The target is the HTH cro/C1-type domain-containing protein, of which the sequence may be one domain.

Target sequence: MAIRISLDEVMERSGVSVSGLAERIGITAANLSILKNNRARAVRFSTLSAICRELGCQPGDLLRFVPDAEGPQVGGAEDGD
Starting antibody Fv, heavy chain then light chain: VH: EVQLVESGGGLVKPGGSLRLSCAASGFTLSEDHMSWVRQTPEKRLEWVATIIAYGLTRYFPDSVQGRFTISRDNAKNSLYLQMNSLRAEDTAVYYCARYYFRGPESYFDSWGQGTTVTVSS VL: DIVMTQTPLSLSVTPGQPASISCKSSQSLVSSKGNNYLNWYLQKPGQSPQLLIYLASKRASGVPDRFSGSGSGTDFTLKISRVEAEDVGVYYCLQTLRMTLTFGGGTKVEIK

Structure prediction before any mutation:
């Protein structure tokens, strides 16, 4: 079971850089990059809320359940915010 | 039941200013991307402004950048387009439109009937 | 800016005959996730534009299946399998890959 994060596409279409968005929402560019590259194991609701406000989207635009990715996830980065 | 009603169009001389309004009903305007799209006398459609849902980020094409401003008033559920330094090429019917933006889906799903702006000496 | 070019500028079609409209973009409309961000709209006489197709090929709700969209990358086509009188108006493509939206120049469809 996998939750797919679609932040990279929303950022691409919005014309927003990793460094720009990270600064606006108050997290490190490294932590945002982990989330953008679909490597995060967790995300805080406060981080989701800030992203949604800045990009004008809903959490459901950023997160999808993709059932074909069953089994343990290994090597993903922890949400260290 | 979604309705968008534009107003404020009229005749203005080059270099002048005009403020368009769009009253929304059937939805909460601040929860969606909102746009202005104009149709020239030659029947070309041109996007001229977007304000994103929930936030303050605004997008404009180069043709109006620095001259047009888009804003909303949440209490009145209304969208505004402030047009400054108007030129003859700004002559058009101006539509208020809701820009649906959910996941991979993006399109204009609701339009007003338009208000006419004529820029002429 | 992404330039959108439509051809032809106008069509005159006998009722019941097919019609085809081309839209070409100056840049690929494919996102990093493989979606083609191209819409088709119809503006009937005296009306505001209405959505026909999104994501290049998906019909909007209530749109008859005689309308179909195809293409990817930079080349897109709207086909009407059998043109009806209610299909007259001006057709526009729109790229939504970027927030800086651009329309095609329009194609007027008339019944002959």
């Amino acid at each position: 079971m996998a939750i797919r994060i679609s932040l990279d596409e929303v950022m691409e279409r919005s014309g927003v850089s990793v460094s720009g968005l990270a600064e606006r929402i108050g997290i490190t560019a490294a932590n945002l990059s982990i989330l953008k590259n679909n490597r995060a194991r967790a995300v805080r609701f406060s981080t989701l809320s800030a992203i949604c406000r800045e990009l004008g989207c809903q959490p459901g635009d950023l997160l999808r359940f993709v059932p074909d990715a069953e089994g343990p996830q290994v090597g993903g980065a922890e949400d260290g915010d | 039941e979604v309705q968008l009603v534009e107003s404020g169009g009229g005749l203005v001389k080059p270099g002048g200013s005009l403020r368009l309004s769009c009253a929304a009903s059937g939805f909460t305007l601040s929860e969606d991307h909102m746009s202005w799209v104009r149709q020239t006398p030659e029947k070309r459609l041109e996007w001229v402004a977007t304000i994103i849902a929930y936030g303050l980020t605004r997008y404009f094409p180069d043709s109006v950048q620095g001259r047009f401003t888009i804003s909303r008033d949440n209490a009145k559920n209304s969208l505004y387009l402030q047009m400054n330094s108007l030129r003859a090429e700004d002559t058009a019917v101006y539509y208020c439109a809701r820009y649906y933006f959910r996941g991979p889906e993006s399109y204009f799903d609701s339009w007003g009937q338009g208000t006419t702006v004529t820029v002429s000496s | 800016d992404i330039v959108m070019t439509q051809t032809p500028l106008s069509l005159s079609v006998t009722p019941g005959q097919p019609a085809s409209i081309s839209c070409k973009s100056s840049q690929s409309l494919v996102s990093s996730k493989g979606n083609n961000y191209l819409n088709w709209y119809l503006q009937k006489p005296g009306q505001s534009p209405q959505l026909l197709i999104y994501l290049a090929s998906k019909r909007a709700s209530g749109v008859p299946d005689r309308f179909s969209g195809s293409g990817s990358g930079t080349d897109f086509t709207l086909k009407i399998s059998r043109v009806e009188a209610e299909d007259v108006g001006v057709y526009y493509c729109l790229q939504t890959l970027r927030m800086t939206l651009t329309f095609g120049g329009g194609t007027k469809v008339e019944i002959k």

Every structure and ranking described here was computed by a prediction model, and none has been tested in the laboratory.

The first design paired H:G103S, in the third heavy-chain CDR, with L:L97I, in the third light-chain CDR (residues are counted sequentially along each chain). By the score it was level with the starting antibody, which remained the current lead. H:Gly103 had used its backbone to hydrogen-bond target Asp61. H:Ser103 kept that bond and added some packing on Asp61, while position L:97 made only slight contact with target Arg13 before and after. The small new side chain probably added too little to matter.

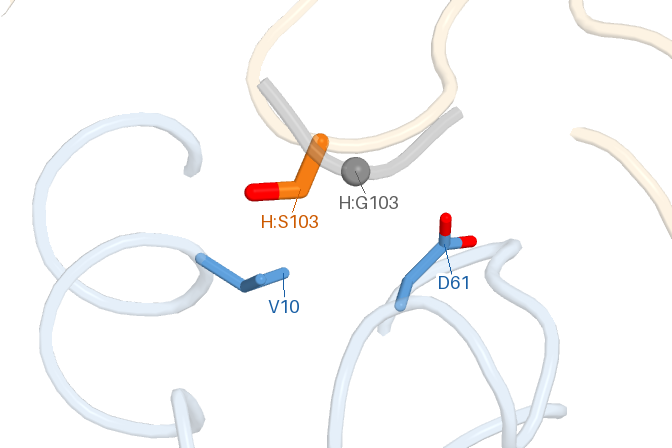
H:G103S with target residues Val10 and Asp61; the old side chain is gray, the new one orange and the target's residues blue. Throughout, dashed lines are the polar contacts of just the one model drawn; the text goes by what most predictions agree on, which may be fewer bonds.

Next came H:Y54R, in the second heavy-chain CDR, together with H:P104Y, in the third. This design was far inferior by the score, so the lead did not change. In the lead, H:Tyr54 packed on target Gly56 and hydrogen-bonded Gln58, whereas H:Pro104 only grazed Arg13. The model could not place the altered antibody with confidence, so its new contacts cannot be read. One plausible reason is that a charged arginine replaced an aromatic ring beside Gly56, but the two substitutions were not separated.

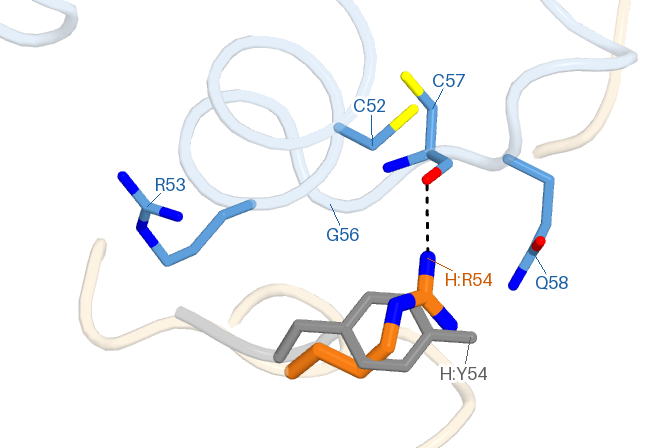
H:Y54R with target residues Cys52, Arg53, Gly56, Cys57 and Gln58.

The following design moved to the light chain, with L:N35R in the first CDR and L:R98F in the third. It was superior by the score and became the current lead. L:Asn35 had made only slight contact with target Glu9, and L:Arg35 formed a salt bridge with it. L:Arg98 had lightly touched Glu12 and Arg13, while L:Phe98 packed on both. Placing a positive charge by Glu9 and removing one from beside Arg13 probably both suited the surface, though the gain cannot be divided between them.

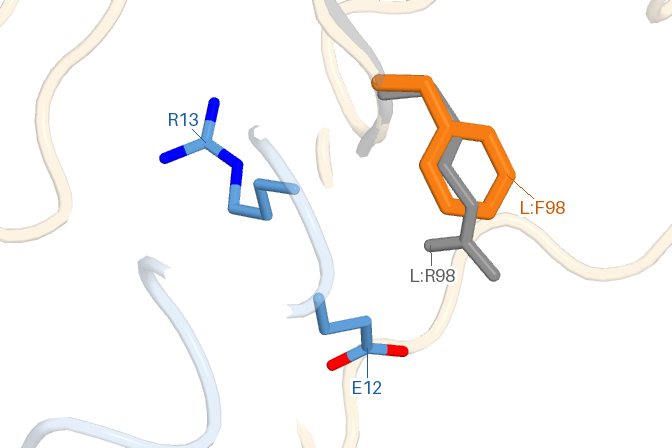
L:R98F with target residues Glu12 and Arg13.

H:L56D, in the second heavy-chain CDR, was then combined with H:F101W, in the third. The pair was superior by the score, and the lead passed to this design. Position H:56 had no steady contact with the target before or after. H:Trp101 packed on target Arg13 as H:Phe101 had, and a salt bridge between L:Lys33 and Asp8 appeared in the model. The larger aromatic ring may have covered Arg13 better, but the listed contacts hardly changed at either substituted position, so the cause stays open.

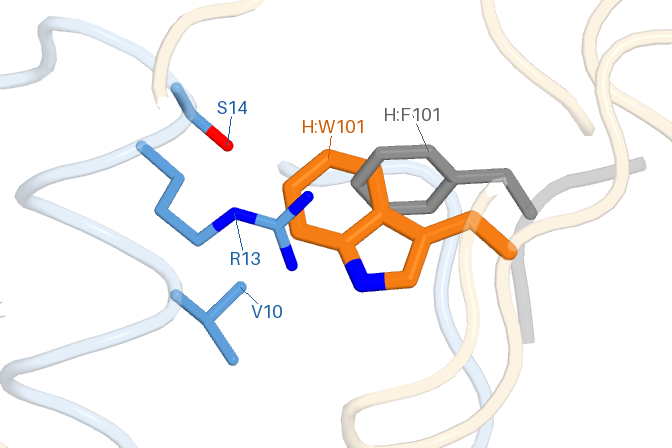
H:F101W with target residues Val10, Arg13 and Ser14.

Position H:101 changed again in the next design, H:W101Y, this time alongside L:K33D in the first light-chain CDR. The result was far inferior by the score, and the lead was kept. H:Tyr101 still packed on Arg13. L:Lys33, however, had paired with Asp8 and packed on Glu9, and L:Asp33 put a negative charge close to Glu9 instead. Packing by H:Ala53 on Gly56 and the contacts of L:Ser31 with Glu9 also vanished. Repulsion between like charges is a likely contributor, although the smaller ring at H:101 may have played a part.

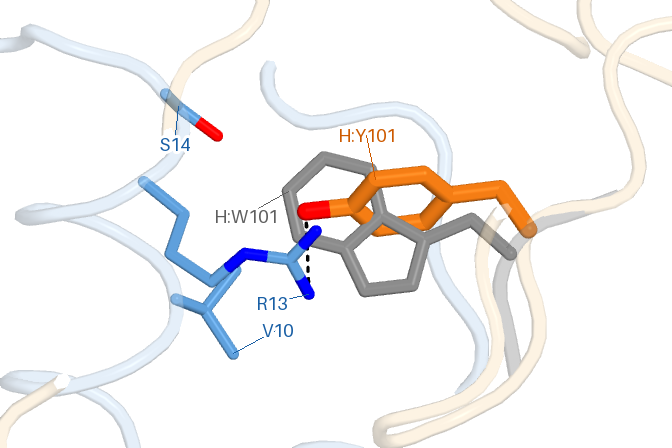
H:W101Y with target residues Val10, Arg13 and Ser14.

The next pair was H:S106R, in the third heavy-chain CDR, and L:F98W, in the third light-chain CDR. By the score this was a far inferior design, and the lead stood. H:Ser106 had hydrogen-bonded target Arg13, and L:Phe98 had packed on Glu12 and Arg13. The model settled on no reliable placement for the variant, which leaves its contacts unknown. An arginine facing Arg13 would be expected to meet repulsion, but the bulkier tryptophan could also have been at fault.

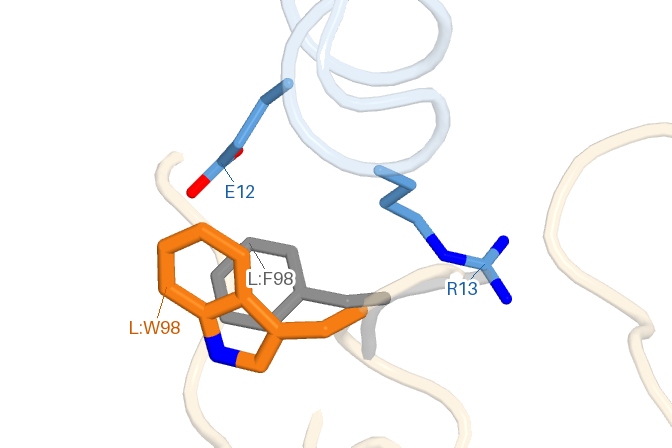
L:F98W laid onto the earlier design's pose, with target residues Glu12 and Arg13.

H:D32H, in the first heavy-chain CDR, and H:G103H, in the third, were tried together. They gave a superior design by the score, and it took over as the current lead. Position H:32 had no steady target contact with either residue. H:His103 kept the backbone hydrogen bond to Asp61, gained a hydrogen bond to Glu9, and packed on Glu9, Val10 and Asp61. H:Trp101 now packed on Val10 and Asp61 too, while L:Tyr37 no longer packed on Glu9. A polar ring where glycine had no side chain probably helped, though H:D32H was never tested apart from it.

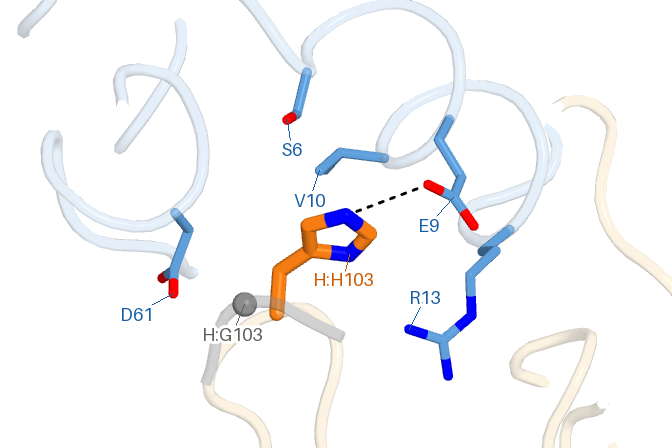
H:G103H with target residues Ser6, Glu9, Val10, Arg13 and Asp61.

Two neighbors in the second heavy-chain CDR changed next: H:Y54L and H:G55Q. The design was inferior by the score, and the lead remained in place. H:Tyr54 gave up its packing on Gly56 and its hydrogen bond to Gln58, leaving H:Leu54 with only a slight touch on Gln58. H:Gln55 did pack on Gly56, where H:Gly55 had merely brushed Arg53. Leucine cannot form a side-chain hydrogen bond, which may explain part of the loss.

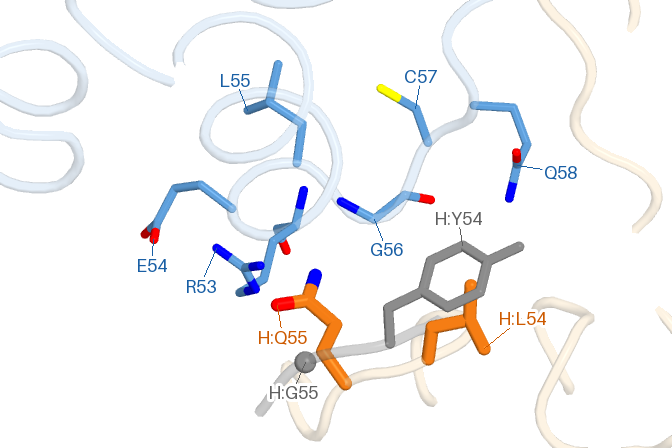
H:Y54L and H:G55Q with target residues Arg53, Glu54, Leu55, Gly56, Cys57 and Gln58.

H:Y54N was paired with H:P104F, in the third heavy-chain CDR. This design came out level with the lead by the score, and the lead was retained. H:Asn54 made only light contact with Arg53 and Gln58, so tyrosine's packing and hydrogen bond were gone. H:Phe104, in contrast, packed on Ser6, Glu9 and Val10, where H:Pro104 had barely reached Arg13. H:His103 lost its hydrogen bond to Glu9. The new aromatic packing may have offset the losses, but the pair does not show what either substitution does alone.

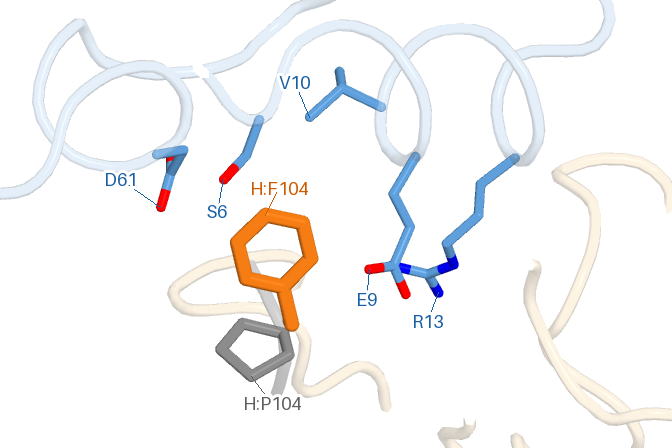
H:P104F with target residues Ser6, Glu9, Val10, Arg13 and Asp61.

H:H33S, in the first heavy-chain CDR, came with H:Y99H, in the third. The design was far inferior by the score and left the lead untouched. H:His33 had packed on Gly56, and H:Ser33 made no steady contact. H:Tyr99 had only skimmed Arg13, and H:His99 lost even that. Packing on Gly56 by H:Ala53 and H:Tyr54 disappeared as well, despite new hydrogen bonds from H:Thr57 and H:Trp101 to the target backbone. Serine is probably too small to replace the histidine ring, although the H:99 change may also have hurt.

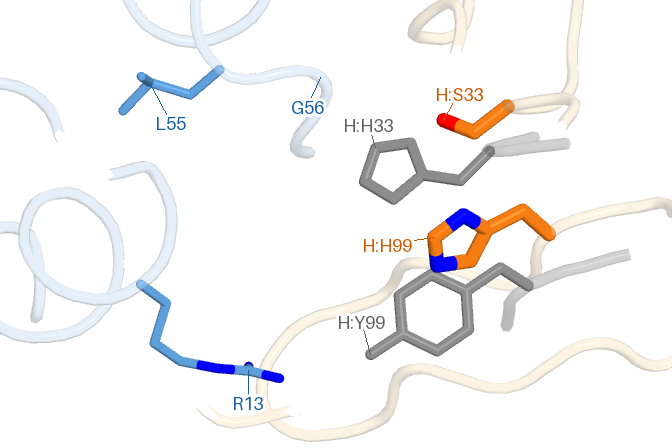
H:H33S and H:Y99H with target residues Arg13, Leu55 and Gly56.

The next design carried H:H103F and, in the first light-chain CDR, L:K33G. By the score there was little to choose between it and the lead, which was kept. H:Phe103 lost the hydrogen bond to Glu9 but still packed on Glu9, Val10 and Asp61, added Ser6, and kept its backbone bond to Asp61. L:Gly33 lost the salt bridge with Asp8 and hardly touched Glu9. The broader hydrophobic packing may have made up for lost polar contacts, but this is uncertain.

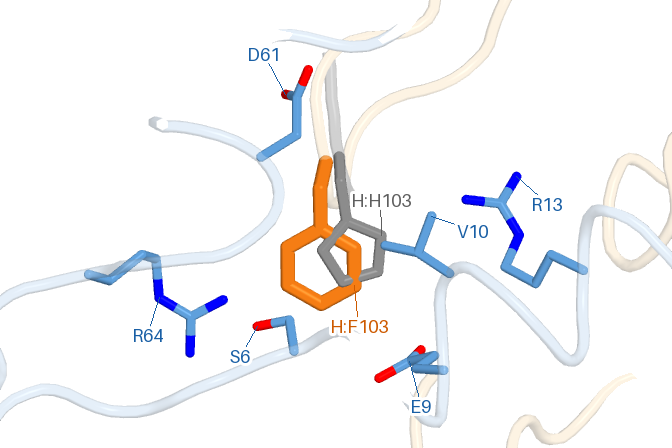
H:H103F with target residues Ser6, Glu9, Val10, Arg13, Asp61 and Arg64.

H:Y54V and H:R102Q, in the second and third heavy-chain CDRs, followed. The score placed this design far below the lead, a clearly inferior result, so nothing was carried forward. H:Tyr54 had packed on Gly56 and bonded Gln58, while H:Arg102 had lightly touched Gln58 and Asp61. No dependable placement emerged for the variant. Valine lacks both the ring and the polar group of tyrosine, a likely handicap, but the loss of arginine's positive charge near Asp61 may have mattered too.

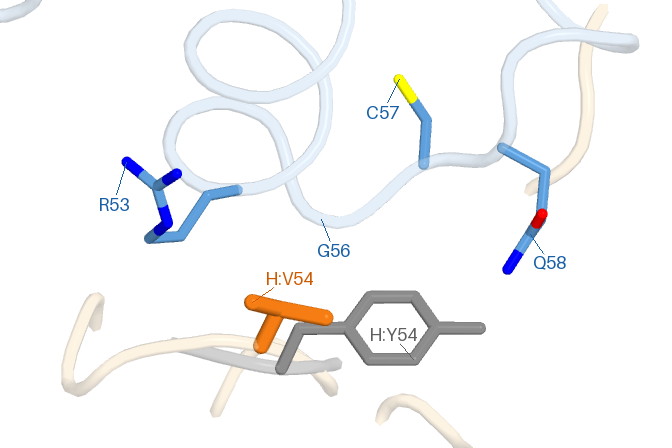
H:Y54V laid onto the earlier design's pose, with target residues Arg53, Gly56, Cys57 and Gln58.

H:H103F returned, now beside L:S32A in the first light-chain CDR. This combination was inferior by the score, and the lead held. H:Phe103 made the same contacts as it had beside L:Gly33. L:Ser32 had bonded Glu12 through both its backbone and its side chain, and L:Ala32 kept only the backbone bond. Since H:H103F had been level with the lead in its other pairing, the missing side-chain hydrogen bond is a reasonable suspect.

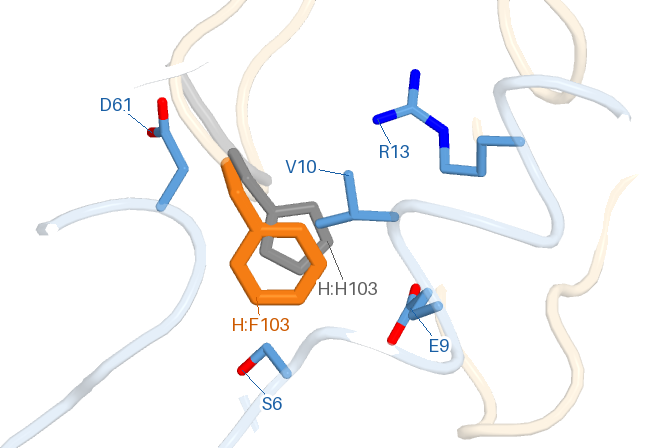
H:H103F, from the design that also carried L:S32A, with target residues Ser6, Glu9, Val10, Arg13 and Asp61.

Both substitutions in the next design, L:S31D and L:Y37K, fell in the first light-chain CDR. It was far inferior by the score, and the lead was unchanged. L:Ser31 had hydrogen-bonded and packed on Glu9; L:Tyr37 had hydrogen-bonded Glu9 and packed on Arg13. The variant's placement was too uncertain to read. Each substitution put a charge near a target residue of the same sign, aspartate by Glu9 and lysine by Arg13, so repulsion is a likely explanation.

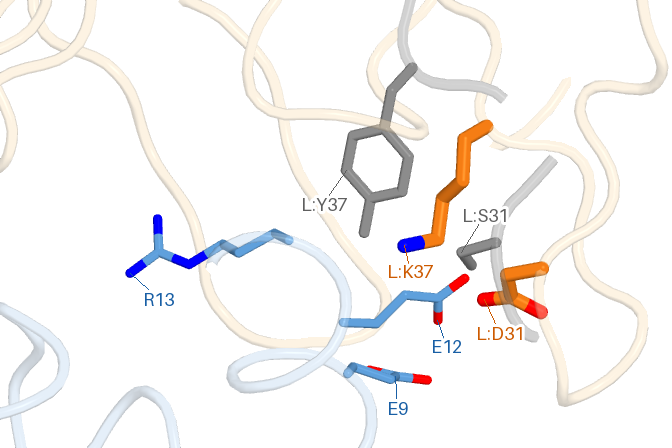
L:S31D and L:Y37K with target residues Glu9, Glu12 and Arg13.

H:T57P, in the second heavy-chain CDR, was joined with H:R102I, in the third. The design proved far inferior by the score, and the lead stayed. Position H:57 made the same slight contact with Glu54 before and after. H:Arg102 had lightly touched Gln58 and Asp61, and H:Ile102 reached only Asp61. Such small differences do not explain so large a drop.

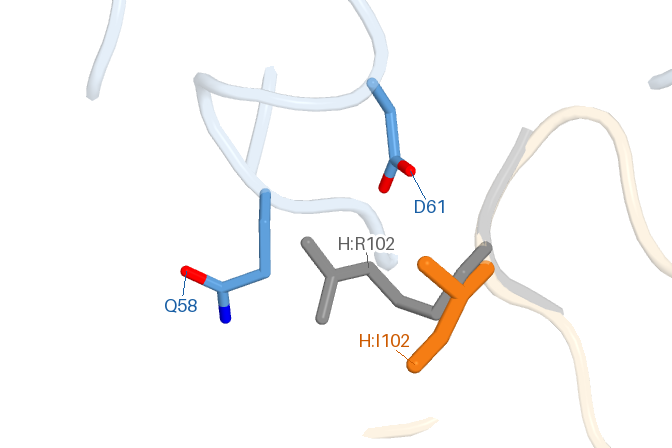
H:R102I with target residues Gln58 and Asp61.

The best design overall was therefore the one that introduced H:D32H and H:G103H, on top of L:N35R, L:R98F, H:L56D and H:F101W. It was far superior to the starting antibody by the score, and its interface was modelled with confidence.

Final design, heavy chain then light chain: VH: EVQLVESGGGLVKPGGSLRLSCAASGFTLSEHHMSWVRQTPEKRLEWVATIIAYGDTRYFPDSVQGRFTISRDNAKNSLYLQMNSLRAEDTAVYYCARYYWRHPESYFDSWGQGTTVTVSS VL: DIVMTQTPLSLSVTPGQPASISCKSSQSLVSSKGRNYLNWYLQKPGQSPQLLIYLASKRASGVPDRFSGSGSGTDFTLKISRVEAEDVGVYYCLQTLFMTLTFGGGTKVEIK

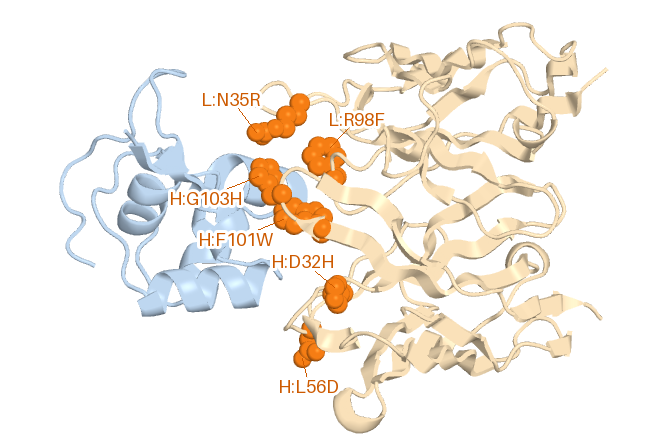
The whole final complex, with the target in pale blue, the binder in pale orange and the side chains that differ from the start as orange spheres.

The predictions favor a binder that matches the target's alternating charges. Around Asp8, Glu9 and Glu12, the light chain's first CDR does best with positive or small polar side chains: L:Arg35 and L:Ser31 for Glu9, and L:Ser32 for Glu12. L:Lys33 pairs with Asp8, yet glycine there was tolerated beside H:H103F, so the clearer warning is against a negative charge. Arg13 favors aromatic cover from H:Trp101, L:Phe98 and L:Tyr37, with the small polar H:Ser106 nearby; added positive charge there looks risky.

At H:103, a ring that reaches Glu9, Val10 and Asp61 appears useful. Histidine was in the best design, and phenylalanine held level in one pairing but not in another. Around Gly56, H:His33 and H:Tyr54 are the safer choices. Arginine, leucine and valine at H:54 all came with losses, while asparagine held level only alongside H:P104F. H:Arg102 is also best kept, since both designs that replaced it fell far behind, though each carried a second substitution. Because every design changed two positions at once, these are leanings, and single substitutions would be needed to confirm them.